The binder covered a patch on a GrpB family protein from Alphaproteobacteria made up of one face of a helix, the loop after it and an adjoining strand. The helix presented acidic side chains at one end, an exposed leucine in the middle and an arginine farther along.

Target sequence: MVELTEHAPEWADQFEDEALRISRVLGDNLTSIHHIGSTAVPGLVAKPIIDLMAEVASLEACDQAQPAMQLLGYEAMGAYGIPGRRYFRKFNADRRRTHHLHVFLNGSDHAIRHLAFRDYLIAHPETAGEYGNLKRKLSKIDGGDWDSYVSGKEKFINSTERLALTWVAGRGE

The starting binder was a nanobody (VHH) of 114 residues: QVQLVESGGGLVQAGGSLRLSCAASGSSGKGRVMGWYRQAPGKQRELVAAITSKGKIYYADSVKGRFTLSRDNAKNTVYLQMNSLKPEDTAVYYCNVLNNKRYWGQGTQVTVSS

Predicted starting complex, target first:
Amino acid sequence: MVELTEHAPEWADQFEDEALRISRVLGDNLTSIHHIGSTAVPGLVAKPIIDLMAEVASLEACDQAQPAMQLLGYEAMGAYGIPGRRYFRKFNADRRRTHHLHVFLNGSDHAIRHLAFRDYLIAHPETAGEYGNLKRKLSKIDGGDWDSYVSGKEKFINSTERLALTWVAGRGE
Amino acid sequence: QVQLVESGGGLVQAGGSLRLSCAASGSSGKGRVMGWYRQAPGKQRELVAAITSKGKIYYADSVKGRFTLSRDNAKNTVYLQMNSLKPEDTAVYYCNVLNNKRYWGQGTQVTVSS
């Protein structure tokens, strides 16, 4: 069963706390770190997992930081299906995921897509509301049909991401 | 784009005090983590103290109890009060803002003579 939580204002604070911890580990290699995903969009229902996206000058230096990331509680997953990404998952004492960290080289198209999607939903509360309603609808499917939940979100995400990228390009960002 | 204006460095005898100031300006200050890093000769740059937008403060163990970080949110300014200074505190101190992108000040020299 997919567990959704109403938007919690403290998620932004949780992002900032973790961003500071990650910035200490990545040091000068870190050029930016962003709150992404559904928890970054005010009013949007989400699983309570903080998604962070960092841009770095060197993926090799990020790889060398893995032991220090492990001390923060992160499991290094490598690219995990996206070339040019380093993906990390953090768990609490109850073995529940609390944070996901996506690391890309500065200027990566993947980083641009994450930010565009987030910024678009922030700027378009009605679209964010539609996404939240879709999530609630899909999460209520008895038996937690994962394939239907993923498929139902995927179409919305893909079409909205395309709109978001066009929208960002028109703003000169 | 964020501009950082640092002040307050200098030469001081061991046991003395200095107060560093850093004012941030430019794009929106929403969600800023602000603070200070330092770099001693031949060493890597290290975090000294940082404050989140909600006022949570972190200190490096080496300065805890001696340094106090504070922030004036209305002015987007952080202050580092450095008391009981030791020669090992000698370094270039850099103001840092982390708000999506990371911004660095130009650095201010703090020299603690024995």

All structures and binding outcomes here were computed rather than measured. Residues are numbered sequentially along each chain, not by an antibody scheme. Each mutant was made from the best design up to that point, called the current lead.

## Mutant 1: S53K

Our model estimated that S53K greatly diminished binding. In the starting binder, Ser53 of CDR2 hydrogen-bonded to target Glu16 through both backbone and side chain. Lysine might seem a natural partner for glutamate, but the mutant could not be placed reliably on the target, leaving no new contacts to explain the loss.

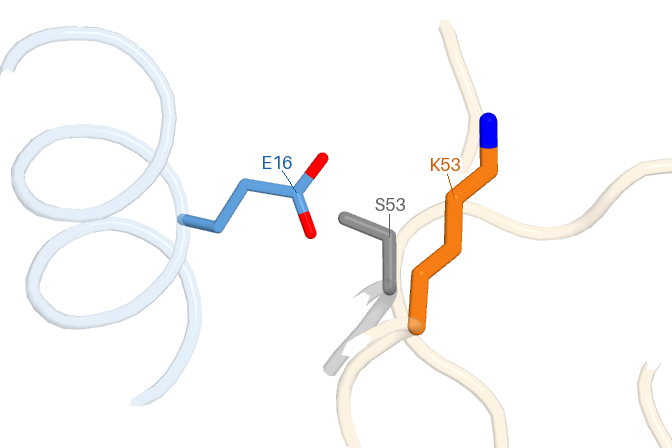
S53K is shown beside target Glu16, with the old side chain gray, the new one orange and the target residue blue. Throughout, dashed lines are the polar contacts of just the one model drawn; a bond that most other predictions lack is treated as absent in the text.

## Mutant 2: N100A

With N100A, predicted binding held about steady versus the current lead. This CDR3 position lost its hydrogen bond to target His34, but alanine still rested against that residue and kept the backbone pairing with target Ile33. The asparagine amide therefore seemed dispensable, although the swap was not adopted.

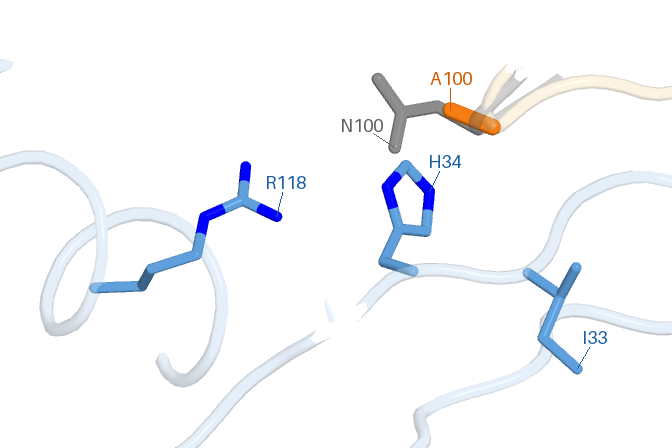
N100A is shown with target Ile33, His34 and Arg118.

## Mutant 3: R102Y

The R102Y mutant was expected to show far weaker binding than the current lead. Arg102 in CDR3 had hydrogen-bonded to target Ser23 and the Gly27 backbone, while pairing backbone to backbone with target Thr31. Tyrosine instead lay against target Leu30, Ser32 and Ile33, and binder Asn100 lost its backbone bond to the strand too. New contacts elsewhere apparently could not make up for the broken pairing.

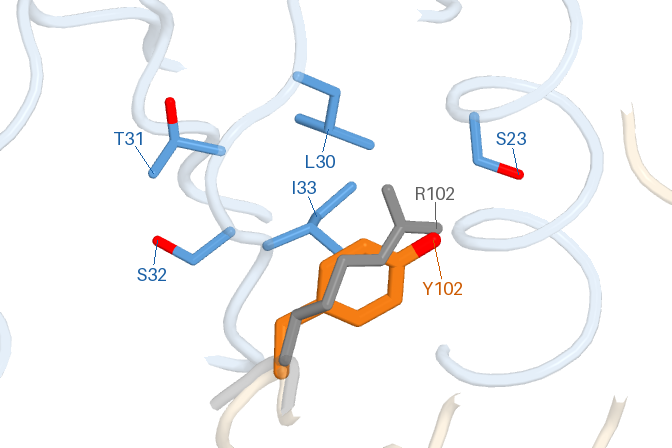
R102Y is shown with target Ser23 and Leu30 through Ile33, with the old binder laid onto the new pose.

## Mutant 4: K56Y and L98D

Carrying K56Y and L98D, the binder was predicted to attach much less firmly. Lys56 in CDR2 had formed a salt bridge with target Asp17, and Leu98 in CDR3 had sat against target Ala19 and Ile33. The mutant took a different pose, in which its Tyr56 found no stable partner and its Asp98 met target Arg89, Phe91 and Arg97. A charge probably suited the original nonpolar spot poorly, but neither swap was tested alone.

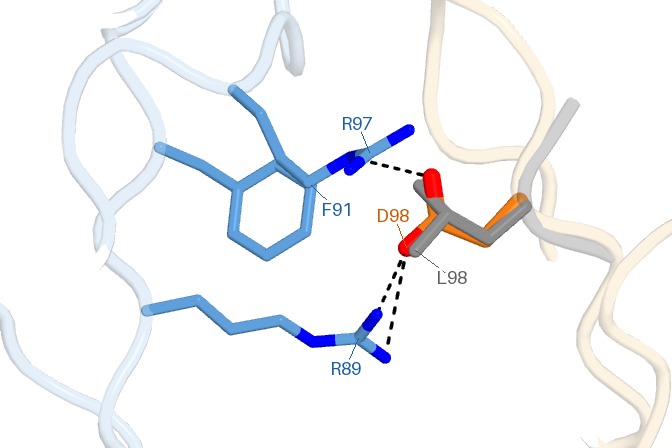
L98D is shown with target Arg89, Phe91 and Arg97, with the old binder laid onto the new pose.

## Mutant 5: R32L

The R32L mutant was modelled as a weaker binder than the current lead. Arg32 in CDR1 had only grazed target Glu16, whereas leucine packed against both Phe15 and Glu16. Binder Arg102 also exchanged its hydrogen bond to target Ser23 for one to the Leu30 backbone. Removing a positive charge near the acidic end of the helix may have cost more than the packing returned.

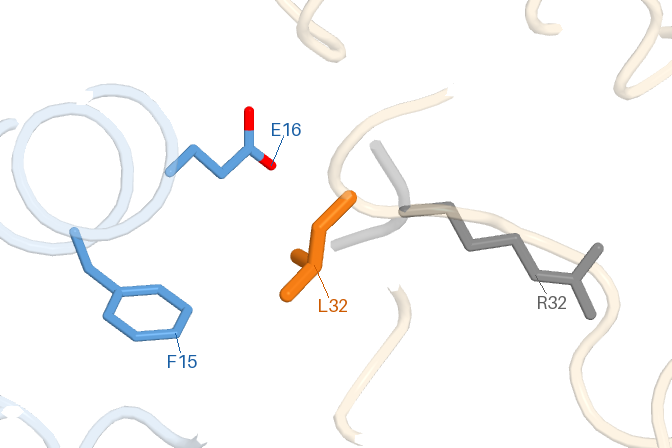
R32L is shown with target Phe15 and Glu16.

## Mutant 6: K54H

The computed verdict on K54H was improved binding. Like lysine, histidine at this CDR2 position leaned on target Asp13, but it added a hydrogen bond to target Asp17, one helical turn away. Spanning both aspartates plausibly explained the gain, which came even though binder Arg102 lost its bond to target Ser23. This mutant replaced the starting design as the current lead.

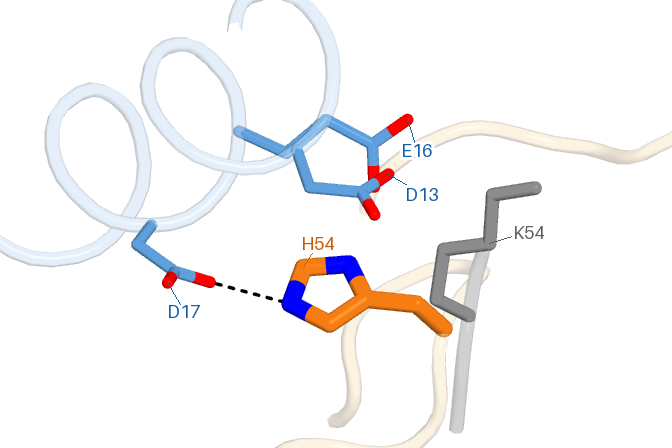
K54H is shown with target Asp13, Glu16 and Asp17.

## Mutant 7: S53N and K56D

Our model estimated that S53N with K56D sharply diminished binding. Binder Ser53 had held target Glu16, and binder Lys56 had lain against target Asp17, close to Arg21. No dependable pose emerged for the mutant. Disturbing the bonds to Glu16 or placing an acid beside Asp17 could each have hurt, but their effects could not be separated.

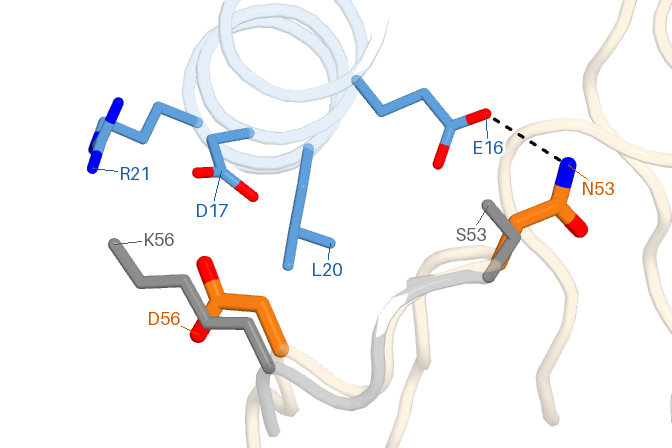
S53N and K56D are shown with target Glu16, Asp17, Leu20 and Arg21.

## Mutant 8: L98S

With L98S, predicted binding deteriorated versus the current lead. Binder Leu98 had packed against target Ile33, while the small, polar serine made no lasting contact. Binder Tyr58 also left target Arg24 and gained a hydrogen bond to Asp17. The simplest reading was that the strand had lost a useful hydrophobic partner.

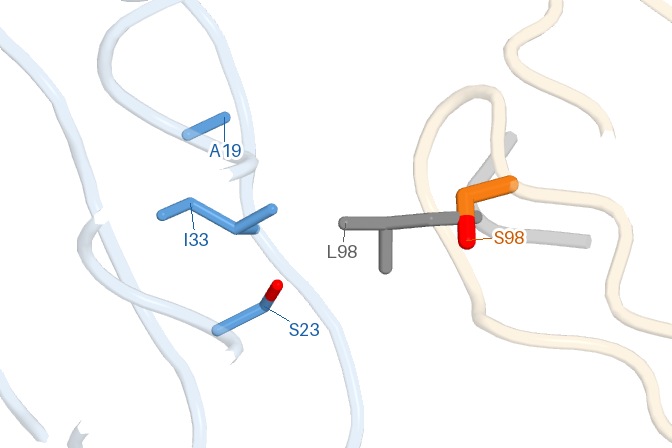
L98S is shown with target Ala19, Ser23 and Ile33.

## Mutant 9: L98Y

The L98Y mutant was expected to bind far more weakly than the current lead. Tyrosine still reached target Ile33, but two backbone pairings disappeared: binder Asn100 with target Ile33, and binder Arg102 with target Thr31. A new bond from the Asn100 backbone to target His34 did not compensate. The larger ring probably pushed CDR3 out of alignment with the strand.

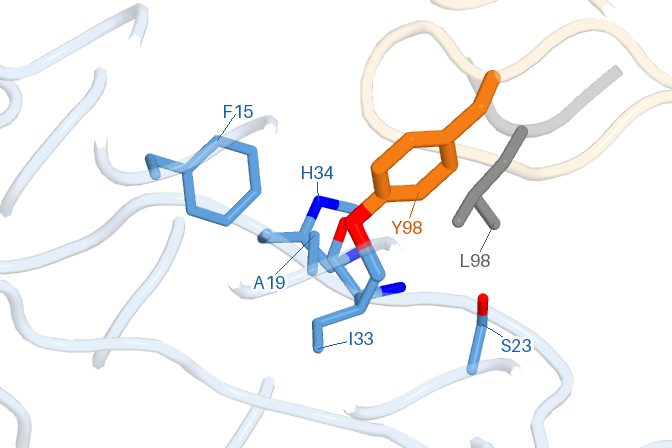
L98Y is shown with target Phe15, Ala19, Ser23, Ile33 and His34.

## Mutant 10: S53H

Carrying S53H, the binder was predicted to attach about as firmly as before. The side-chain hydrogen bond to target Glu16 went, but the backbone bond survived, and binder Arg32, Thr52 and His54 gained packing along the helix. Position 53 could thus accept a larger residue, so bulk alone seemed unlikely to explain the lysine result. The current lead kept serine.

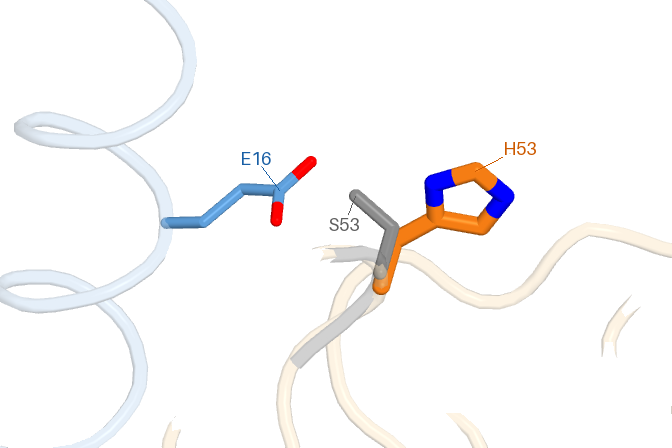
S53H is shown with target Glu16.

## Mutant 11: H54I

The H54I mutant was modelled as a much weaker binder than the current lead. Isoleucine preserved the contact with target Asp13 but could not hydrogen-bond to Asp17. Packing alone appeared insufficient here, perhaps because a nonpolar side chain shielded the carboxylates from water without offering them a polar partner.

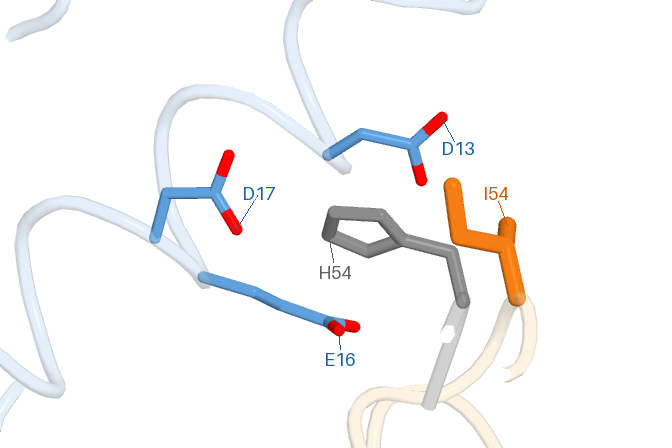
H54I is shown with target Asp13, Glu16 and Asp17.

## Mutant 12: H54R

The computed verdict on H54R was reduced binding. Arginine packed against target Asp13 and formed a salt bridge with it, yet gave up the bond to Asp17. Together with the lysine and isoleucine results, this suggested that reaching Asp17 mattered more than bringing a positive charge. His54 stayed in the current lead.

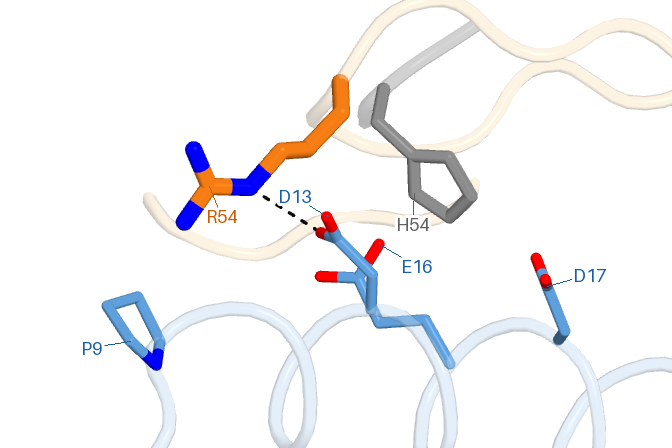
H54R is shown with target Pro9, Asp13, Glu16 and Asp17.

## Mutant 13: N100G

Our model estimated that N100G boosted binding. Glycine gave up the packing against target His34 but retained the backbone pairing with Ile33. Elsewhere, the backbone of binder Gly31 bonded to target Glu16, and binder Arg102 settled against target Thr31. Since alanine had been neutral in the starting design, glycine's backbone freedom may have helped more than simply trimming the side chain. N100G joined K54H in the current lead.

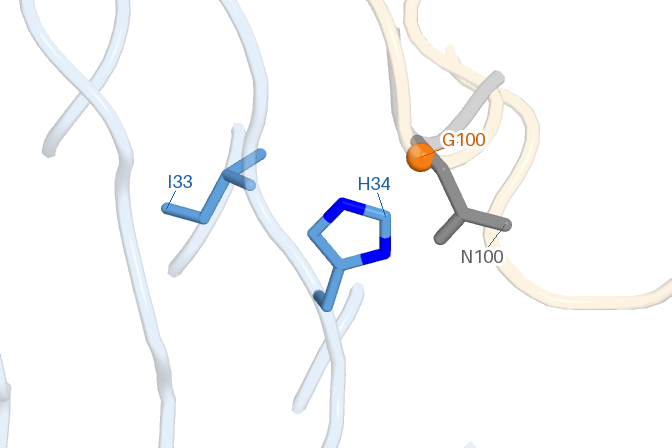
N100G is shown with target Ile33 and His34.

## Mutant 14: K56T and Y58D

With K56T and Y58D, predicted binding improved over the current lead. In CDR2, Lys56 had sat near the like charge of target Arg21, whereas threonine packed against target Asp17 and hydrogen-bonded to it. Binder Asp58 kept tyrosine's contacts with target Leu20 and Arg24 and added a salt bridge to the latter.

Binder Arg32 also gained a salt bridge to target Glu16 as binder Gly31 let go of it, and binder Thr52 met target Leu20. Both swaps appeared to match the helix's charges better, though neither could be credited alone. Both were carried forward.

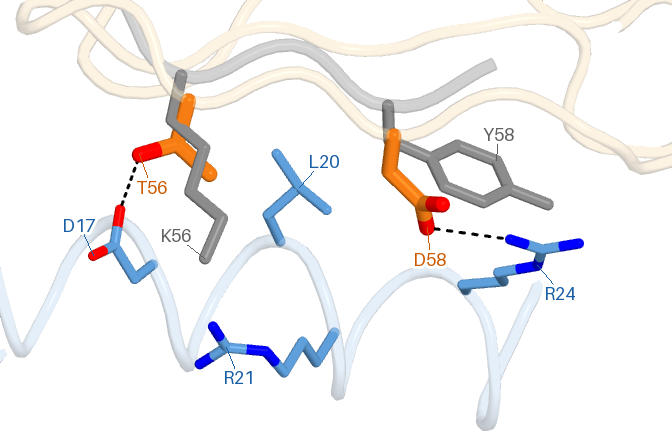
K56T and Y58D are shown with target Asp17, Leu20, Arg21 and Arg24.

## Mutant 15: L98V

The L98V mutant was expected to bind roughly on par with the current lead. The shorter valine only brushed target Ser23 and Ile33, and at target Glu16 a backbone bond from binder Gly31 replaced the salt bridge from binder Arg32. A smaller aliphatic residue seemed tolerable where serine and tyrosine had not been. Leucine was retained.

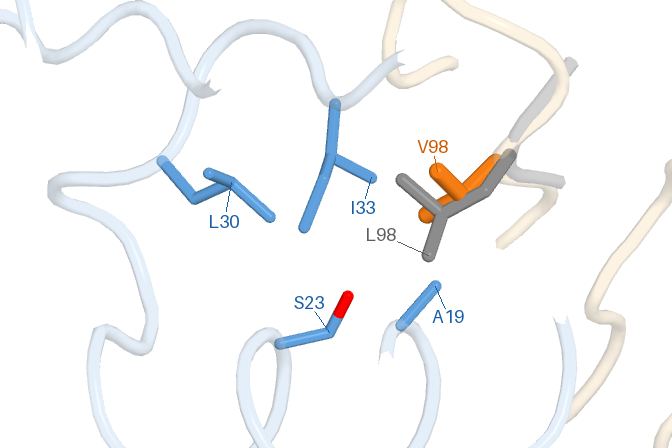
L98V is shown with target Ala19, Ser23, Leu30 and Ile33.

## Mutant 16: S28E and D58E

Carrying S28E and D58E, the binder was predicted to attach with about equal firmness. Position 28 in CDR1 made no consistent contact before or after. Binder Glu58 stayed against target Leu20 and formed salt bridges with both Arg21 and Arg24, though it no longer packed against Arg24. The extra charge pairing brought no evident net benefit, and neither swap was kept.

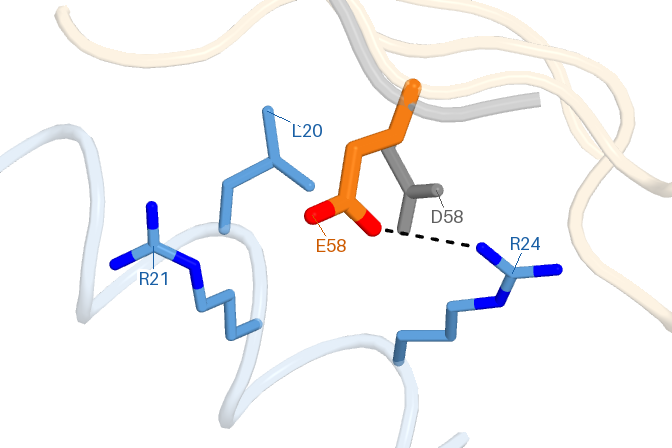
D58E is shown with target Leu20, Arg21 and Arg24.

## Mutant 17: Y59L

The Y59L mutant was little different from the current lead in modelled binding. Tyr59 in CDR2 had bonded to target Arg24 through its backbone, while leucine made only glancing contact there. Neither the ring nor that bond appeared essential, and the current lead was unchanged.

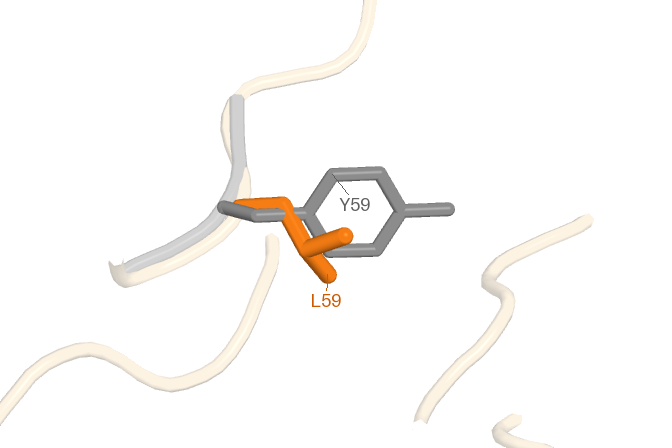
Y59L is shown with no target residue close enough to be drawn.

## Mutant 18: A50G and T52G

The computed verdict on A50G with T52G was reduced binding. In CDR2, Ala50 and Thr52 had both covered target Leu20, and Thr52 also touched Glu16. The glycines scarcely reached the helix. Binder Arg32 lost its salt bridge to target Glu16 and binder His54 a hydrogen bond to target Asp13, although new hydrogen bonds formed elsewhere. Lost packing or a looser CDR2 could have been responsible, and the pair was dropped.

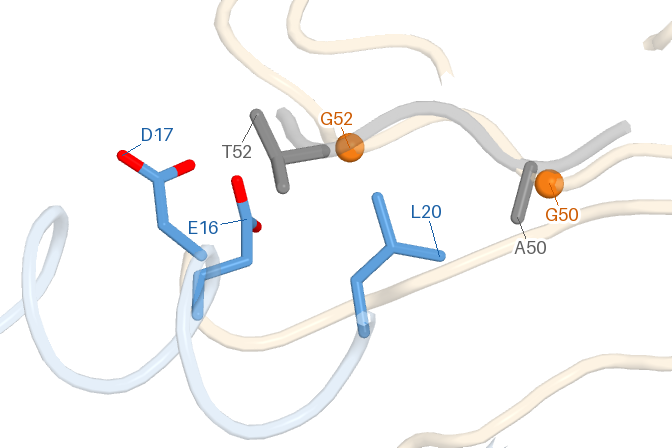
A50G and T52G are shown with target Glu16, Asp17 and Leu20.

## The final design

The best design was mutant 14, which carried K54H, K56T, Y58D and N100G. Its predicted binding was far better than that of the starting design, and its interface was modelled with confidence.

Final sequence: QVQLVESGGGLVQAGGSLRLSCAASGSSGKGRVMGWYRQAPGKQRELVAAITSHGTIDYADSVKGRFTLSRDNAKNTVYLQMNSLKPEDTAVYYCNVLNGKRYWGQGTQVTVSS

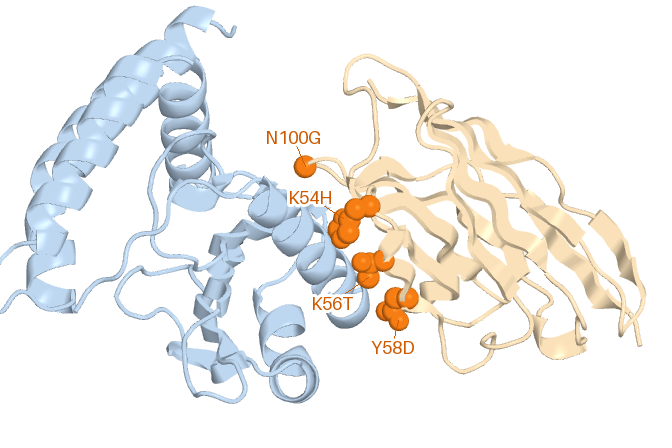
The whole final complex is shown with the target pale blue, the binder pale orange and the side chains that differ from the start as orange spheres.

## What this target wants

Along the helix, the predictions favored a CDR2 that followed the target's changing chemistry. At the acidic end, that meant histidine at binder position 54 to span target Asp13 and Asp17, with Arg32 and either serine or histidine at 53 facing target Glu16. In the middle, binder Val33, Ala50 and Thr52 covered target Leu20. Binder Thr56 and Asp58 were favored as a pair, giving target Asp17 a neutral hydrogen-bond partner and target Arg24 an acid. Glutamate at 58 also appeared acceptable. Framework Arg45 and Leu47 contacted target Asp28 and Arg24, respectively, but were never varied.

Along the strand and loop, the predictions favored keeping CDR3's backbone paired with target Thr31 and Ile33. The preferred binder residues were glycine at 100, arginine at 102 and a modest aliphatic side chain, leucine or valine, at 98.

On the binder, the predictions disfavored tyrosine at 98 or 102, serine at 98, lysine at 53, leucine at 32, and isoleucine or arginine in place of His54. They also went against the pairs K56Y with L98D, S53N with K56D, and A50G with T52G. Overall, they favored well-placed hydrogen bonds and side chains of fitting size over simply adding bulk or opposite charge.